Q: What is the target?

A: It is a bacterial cytochrome P460 domain-containing protein, possibly just one domain of it, paired here with an 86-residue minibinder.

Q: These are the starting sequences.

Target: MKWFPMMLLALALAPLGVSAADAPVAPNGIALFGDYRSWEVIAPSYREDKNHIRVVLGNPAAVKAMRAKVRPMPDGAVLAKVAWTVRKHPDFPVATVPDSFAQVEFMVKDTAKYKDTGGWGFARFVGNSYKPYGKDAGFVMECFGCHTPVKGNDYLFTGYAQVP

Binder: MRPELVKLERVDIANYINLIFTVREDGRETTYSLVVNLKERSAKLYAQGPPVTLEFPVRRPMSRSEFSDRTARELVRRAIRRAAAR

This is the structural model for those sequences.
């Protein structure tokens, strides 16, 4: 008769860090979504005039809507468009591959907050330091202007690149 | 047939004015965005490719209150002519 009780190691859980002041913030108040790196891929693309490889990622709400082909996107949907410069692969020169990180751009759906720009907030963070783009909140007009020709598709160029 | 302007909207944020307009031509509607930066005195037309820069109608900086509806319509007419010349 021997009881061997399992020793419970009490781990002191440190409080969740308050990092709001540490995240870069665009001039319109949109902070970098640091977890974008773990989001699901929606679609790649190549932009010839920029010579960039791009990948659009989405948070769970965005991905669900993309798979269902829902437009308009629901409030809370967030898209991240990641861009790299390119190079020829040194061991396979017929392949064009990412060279260096150029920027990440976000589209944040909030119909009430962003009514002036089609229900979308825009932000861009440039280079490895994630430097916020723009001198004032007016920077969004560059993003919105480019997306306006597809307003009939909720300002989105991207569909879901489905695999079987 | 000549392109027909069927809708014009204006959105102002800081020193930017976005003139969002729809043109009907041969039964097809196309939406354009003309983004005016009053501080830099630039006007860029967005359609289905890289933006096209238009000449600004005034050589000096202009405030938003000076950018009247008349000025907006004139600049949109220039944009439509530029798009049709392609």

Where do they meet?

A: The binder's strands lie against a helical stretch of the target running from A137 to T148, with loop residues such as D116, D136, P149 and K151 around it. All structures and outcomes here are computed predictions, not laboratory measurements. Each trial is compared with the template, meaning the best design so far.

Q: Trial 1 is T31I, in the binder's third strand. What happens?

A: It ranks better and becomes the template. Threonine touches only the target's K151, while isoleucine also reaches T148 and P149. The larger, nonpolar side chain probably covers this patch more fully. Binder N18 also gains a hydrogen bond to T148.

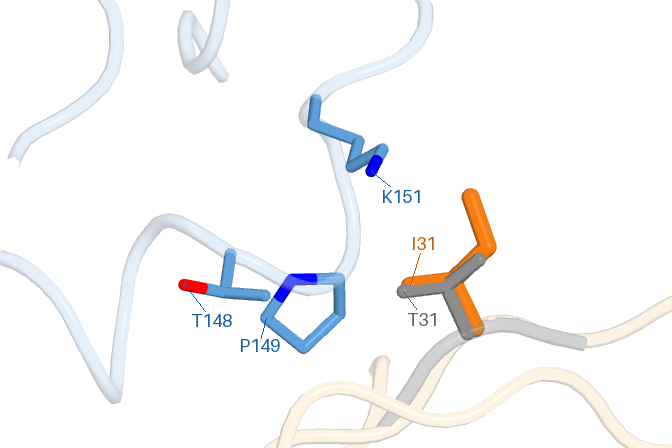
T31I beside target T148, P149 and K151, with the old side chain gray, the new one orange and target residues blue. The close-ups each come from a single predicted structure, whose polar contacts are dashed; the text goes by what most predictions agree on, which may be fewer bonds.

Q: Trial 2 combines the loop swaps R2K, A14E and T53E. How does it fare?

A: The modelled interaction gets stronger, and all three carry forward. Positions 2 and 53 have no lasting target contact. A14 only grazes the target, whereas E14 rests against D136, A137 and G138, despite sharing D136's negative charge. Binder Y16 gains contact with F139 and E142, though N18 loses its new hydrogen bond. The added packing may help, but no swap can be credited alone.

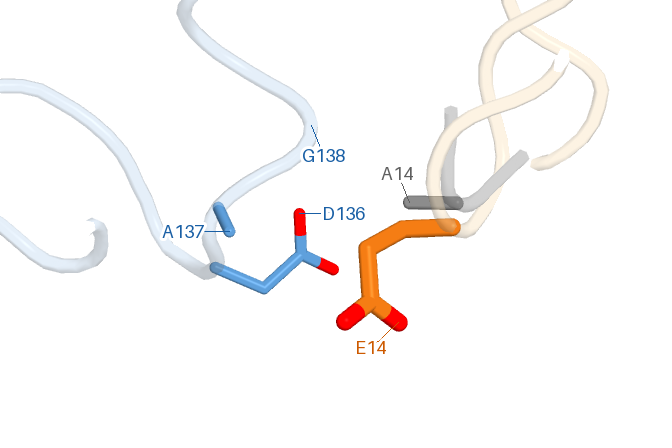
A14E with target D136, A137 and G138.

Q: What about trial 3, Y46F in the fourth strand with P51H in a loop?

A: The pair ranks worse and is dropped. F46 keeps tyrosine's contacts with target G145 and C146, and position 51 stays off the interface. Binder Y16 loses packing against F139 and E142, but which swap is responsible is unclear.

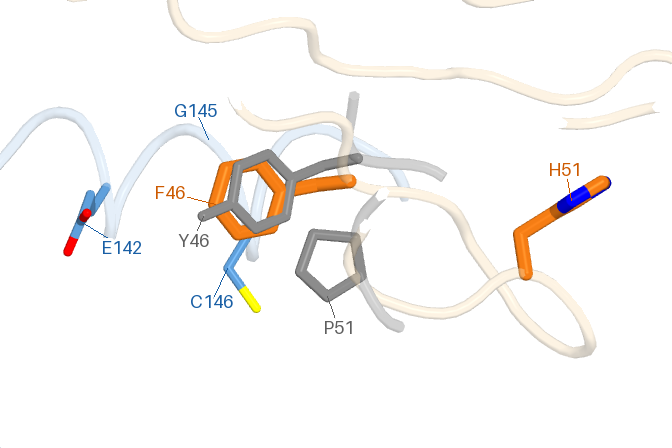
Y46F and P51H, with target E142, G145 and C146.

Q: Trial 4 makes I13F in the first strand. What is the result?

A: It is computed to be unfavorable. Phenylalanine adds target A137 and V140 to isoleucine's G138 and M141, but binder V11, E14 and Y16 each give up contact. The rigid ring may crowd its neighbors out of place.

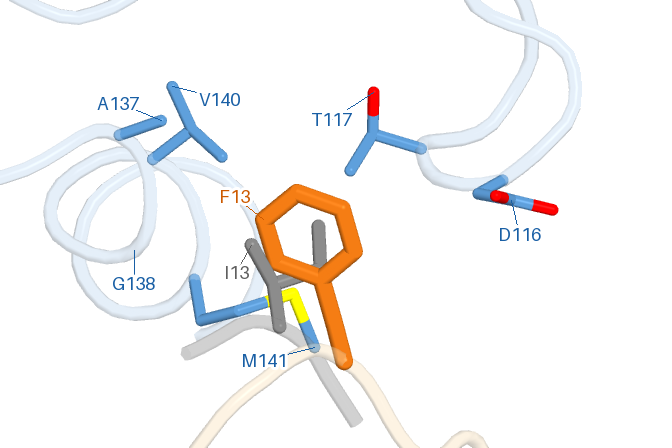
I13F among target D116, T117, A137, G138, V140 and M141.

Q: And S33A, in the third strand, for trial 5?

A: The ranking is about the same, so the template stays. Alanine touches target G145 and T148 just as serine does, suggesting that the hydroxyl adds little in this template.

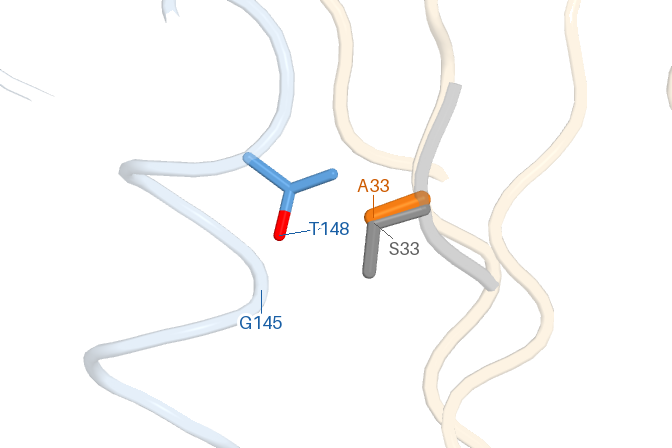
S33A against target G145 and T148.

Q: Trial 6 pairs D12S, in the first strand, with A47G, in a loop. What follows?

A: This design ranks better and takes over as the template. Before and after, position 12 only brushes target M141, and position 47 only brushes P149. The changes lie elsewhere: binder N18 hydrogen-bonds to the M141 backbone, and V35 shifts from M141 to G145. Removing a charge or loosening the loop might let the sheet settle differently, but the two effects are not separated.

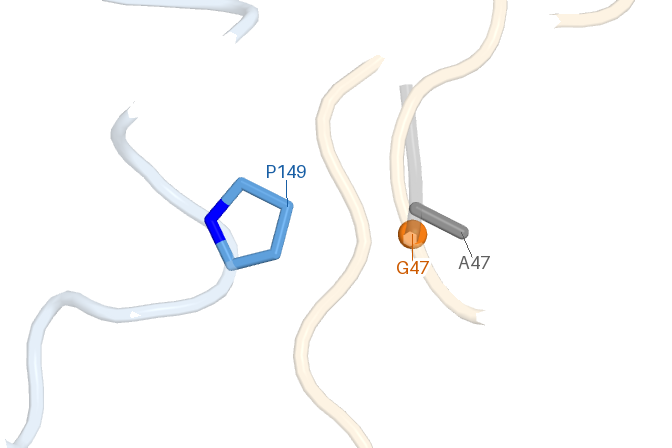
A47G near target P149.

Q: What does Y46A do in trial 7?

A: It weakens the modelled interaction. In this template, tyrosine spans target G145, C146 and P149, while alanine reaches only C146. Binder S33 loses the hydrogen bond it now makes to the G145 backbone, and V35 loses G145 too. Since glycine has no side chain, the ring likely fills space that would otherwise stay open.

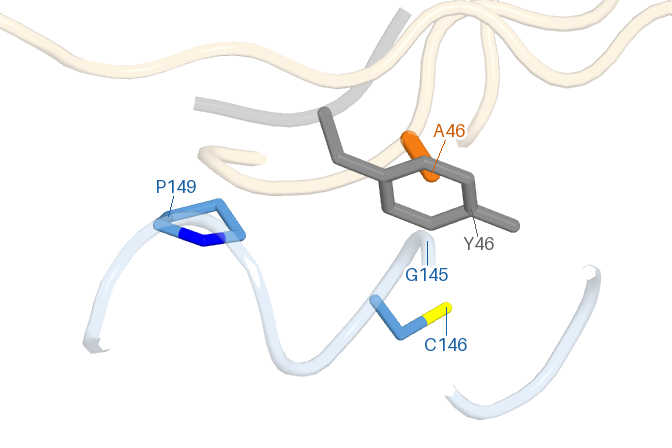
Y46A with target G145, C146 and P149.

Q: Trial 8 is Y46F by itself. How does that compare?

A: It comes out roughly level, and Y46 stays. Phenylalanine preserves the contacts with target G145, C146 and P149, so the ring appears to matter more than the hydroxyl.

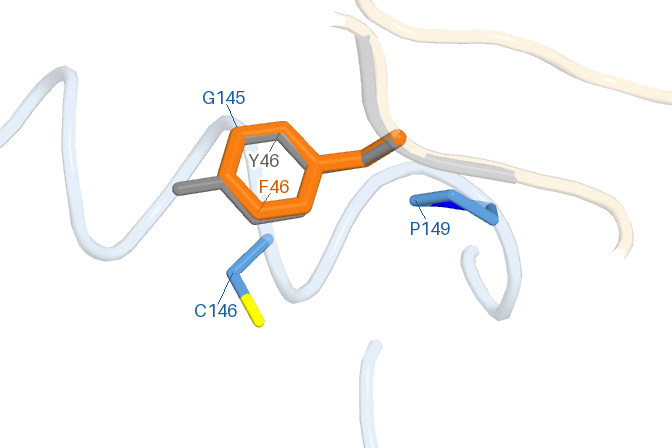
Y46F with target G145, C146 and P149.

Q: In trial 9, L5I in the first strand joins P51H. What is predicted?

A: The combination is computed to be unfavorable. Neither position holds a target contact, so the cause is uncertain. Binder N18 loses its backbone hydrogen bond, V35 slips back to M141, and K39 approaches the like-charged target K135. A new salt bridge from binder E53 to target R47 evidently does not compensate.

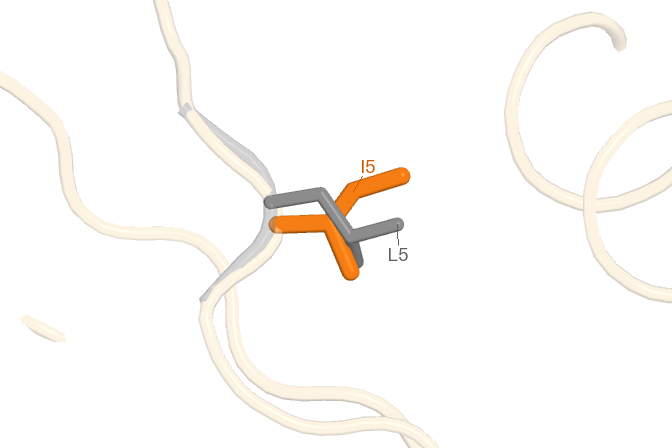
L5I, with no target residue close enough to draw.

Q: What does P51H do alone, in trial 10?

A: It leaves the ranking essentially unchanged and is not kept. Neither proline nor histidine engages the target. The previous loss therefore seems to come from L5I or from the pairing.

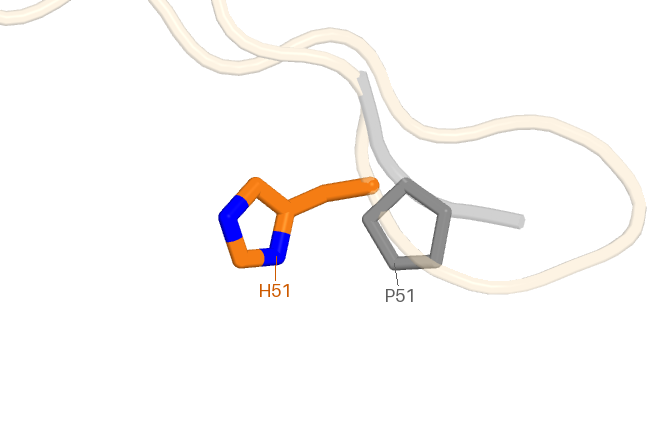
P51H, with no target residue close enough to draw.

Q: Trial 11 brings together S33A, Y46F and P51H. How does it rank?

A: It ranks worse, although each swap has been neutral alone. F46 keeps its contacts, and H51 has none. A33 cannot hydrogen-bond to the target's G145 backbone, and binder V35 leaves G145, while Q48 gains a hydrogen bond to the P149 backbone. Serine's bond may matter, since the solo S33A trial used an earlier template without it, but small costs could also be adding up.

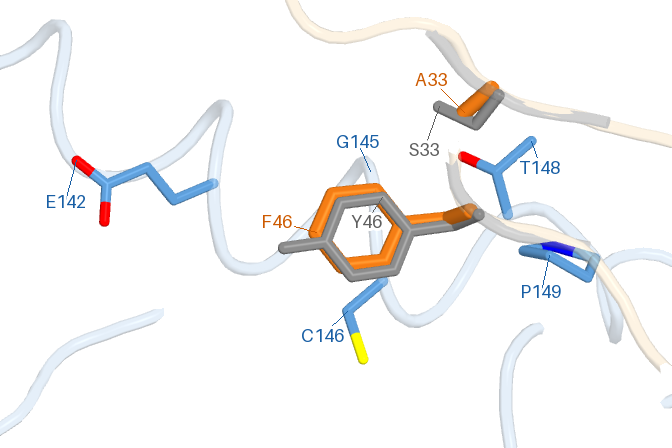
Y46F and S33A, with target E142, G145, C146, T148 and P149.

Q: Trial 12 is Y46L. What comes of it?

A: The modelled interaction gets much weaker. Leucine keeps target G145 and C146 but trades P149 for E142. Binder N18 and S33 lose their backbone hydrogen bonds, and I31 loses K151. Being hydrophobic is apparently not enough: a branched side chain may sit poorly where a flat ring fits.

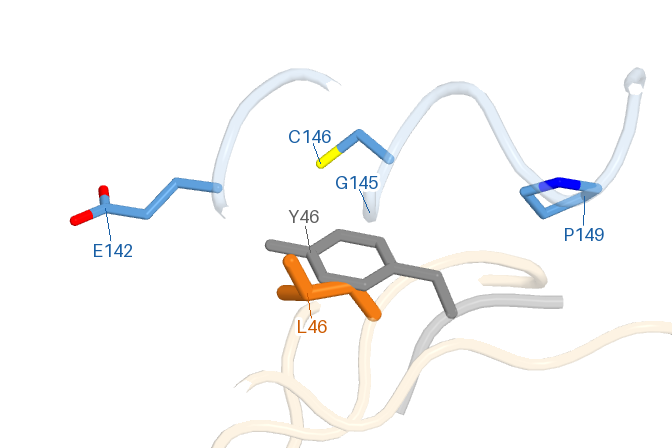
Y46L with target E142, G145, C146 and P149.

Q: And trial 13, with T30R in the third strand and Q48A in a loop?

A: There is no real change in rank, and the template stands. Neither position maintains contact with the target before or after, which probably explains the tolerance.

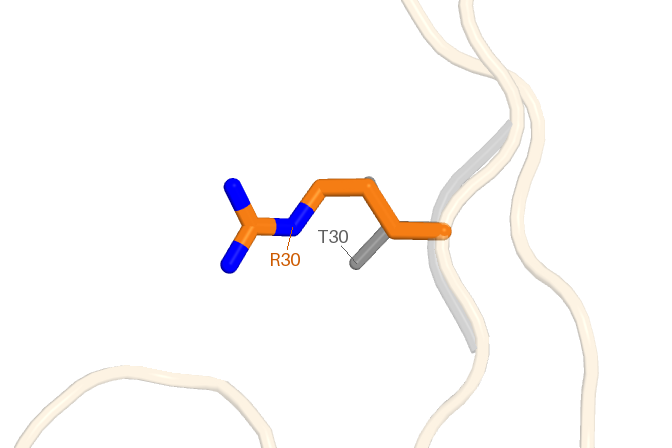
T30R, with no target residue close enough to draw.

Q: Trial 14 combines E14R with N18R, in the second strand. What happens?

A: It ranks far worse, and the binder cannot be placed reliably, so its new contacts are unknown. In the template, E14 lies against target D136 and G138, and N18 bonds to the M141 backbone. A long, charged arginine may not fit at 18, though either swap could be responsible.

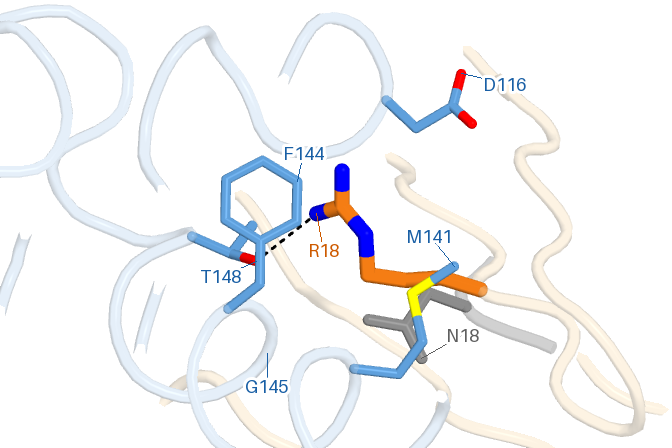
N18R with target D116, M141, F144, G145 and T148.

Q: How about R41K with Y46F, both in the fourth strand, in trial 15?

A: The result is about neutral, and neither is adopted. Position 41 stays positive and away from the interface. F46 loses target P149 but still covers G145 and C146, again suggesting that either aromatic ring can serve.

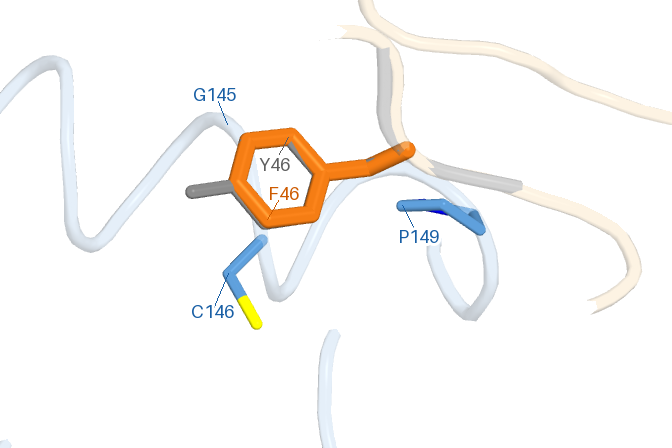
Y46F beside target G145, C146 and P149.

Q: Trial 16 makes I13M and G47S. What is the outcome?

A: It ranks about even with the template, which remains. Like phenylalanine, methionine adds target A137 and V140, and its flexibility may make it easier to accommodate. S47 skims P149 as glycine does. Binder Q48 picks up V150, while V11 loses D116. Touching more residues brings no net gain here.

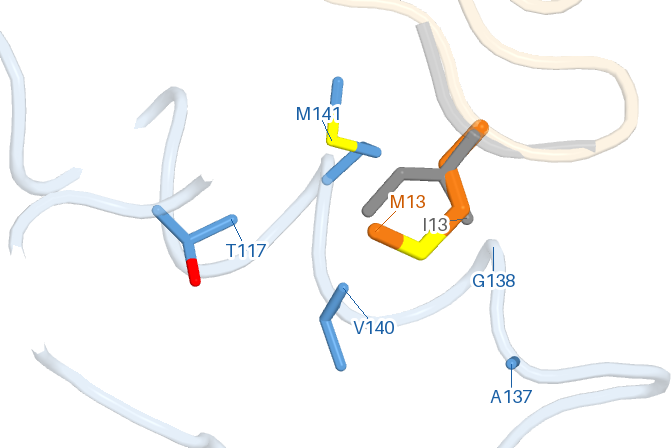
I13M among target T117, A137, G138, V140 and M141.

Q: What do S33K and Y46T do in trial 17?

A: They are computed to be strongly unfavorable, leaving no trustworthy arrangement of the complex. Both of the original residues lie against target G145. Lysine is probably too long for serine's space, and threonine lacks tyrosine's ring, but their separate effects are unknown.

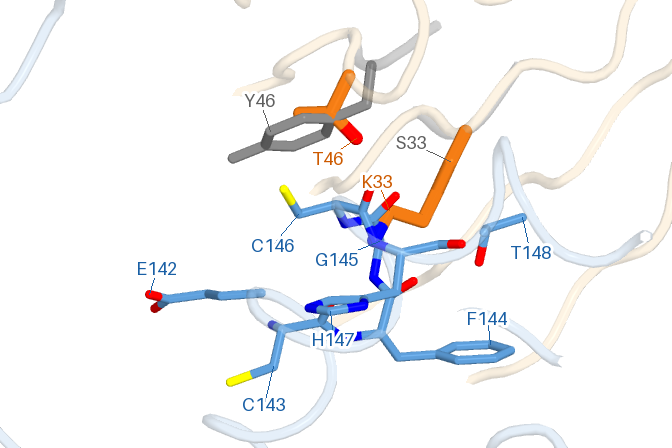
S33K and Y46T laid onto the earlier design's pose, with target residues E142 through T148.

Q: Trial 18 pairs E14K with I20Y, in the second strand. How does it fare?

A: The modelled interaction weakens, so both are discarded. K14 still touches target D136 and G138, removing the like-charge pairing without forming a salt bridge. Y20 meets F144 and T148, as isoleucine does. Binder V11 loses D116 and I31 loses K151, perhaps because of tyrosine's bulk, though the swaps are not tested apart.

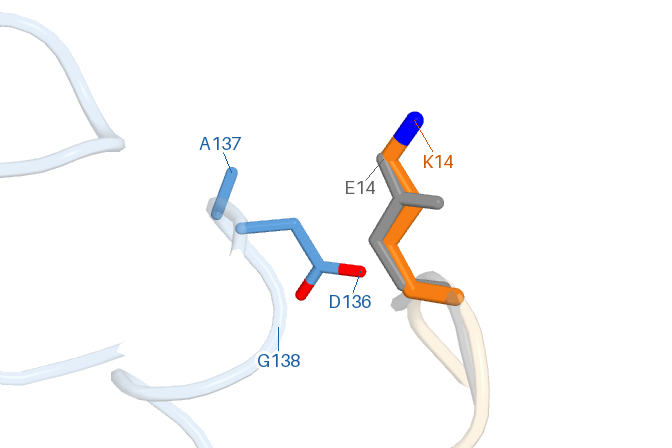
E14K with target D136, A137 and G138.

Q: Which design is best overall?

A: The template from trial 6, carrying R2K, D12S, A14E, T31I, A47G and T53E. It ranks far better than the start, and its interface is predicted with confidence.

Final binder: MKPELVKLERVSIENYINLIFTVREDGRETIYSLVVNLKERSAKLYGQGPPVELEFPVRRPMSRSEFSDRTARELVRRAIRRAAAR

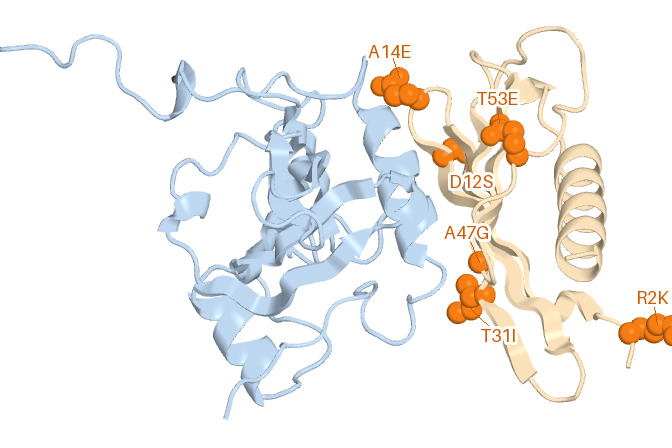
The whole final complex, with the target pale blue, the binder pale orange and side chains that differ from the start as orange spheres.

Q: What does this target want from a binder?

A: The predictions favor a closely fitting sheet over its helical stretch. Binder position 46 needs an aromatic ring over target G145 and C146, and isoleucine at 31 suits T148, P149 and K151. Moderately sized nonpolar residues at 11, 13, 20 and 35 cover the surface around M141, F144 and G145, while Y16 lies across G138 and hydrogen-bonds to E142. Compact polar N18 and S33 reach the target's backbone. Glutamate at 14 is accommodated despite nearby D136, and neither variant with a positive charge there improves on it.

The predictions argue against alanine or leucine at 46 and phenylalanine at 13. Long, charged side chains at 18 or 33 and tyrosine at 20 are also suspect, though they appear only alongside other swaps. Swaps that look harmless singly can still be unfavorable together.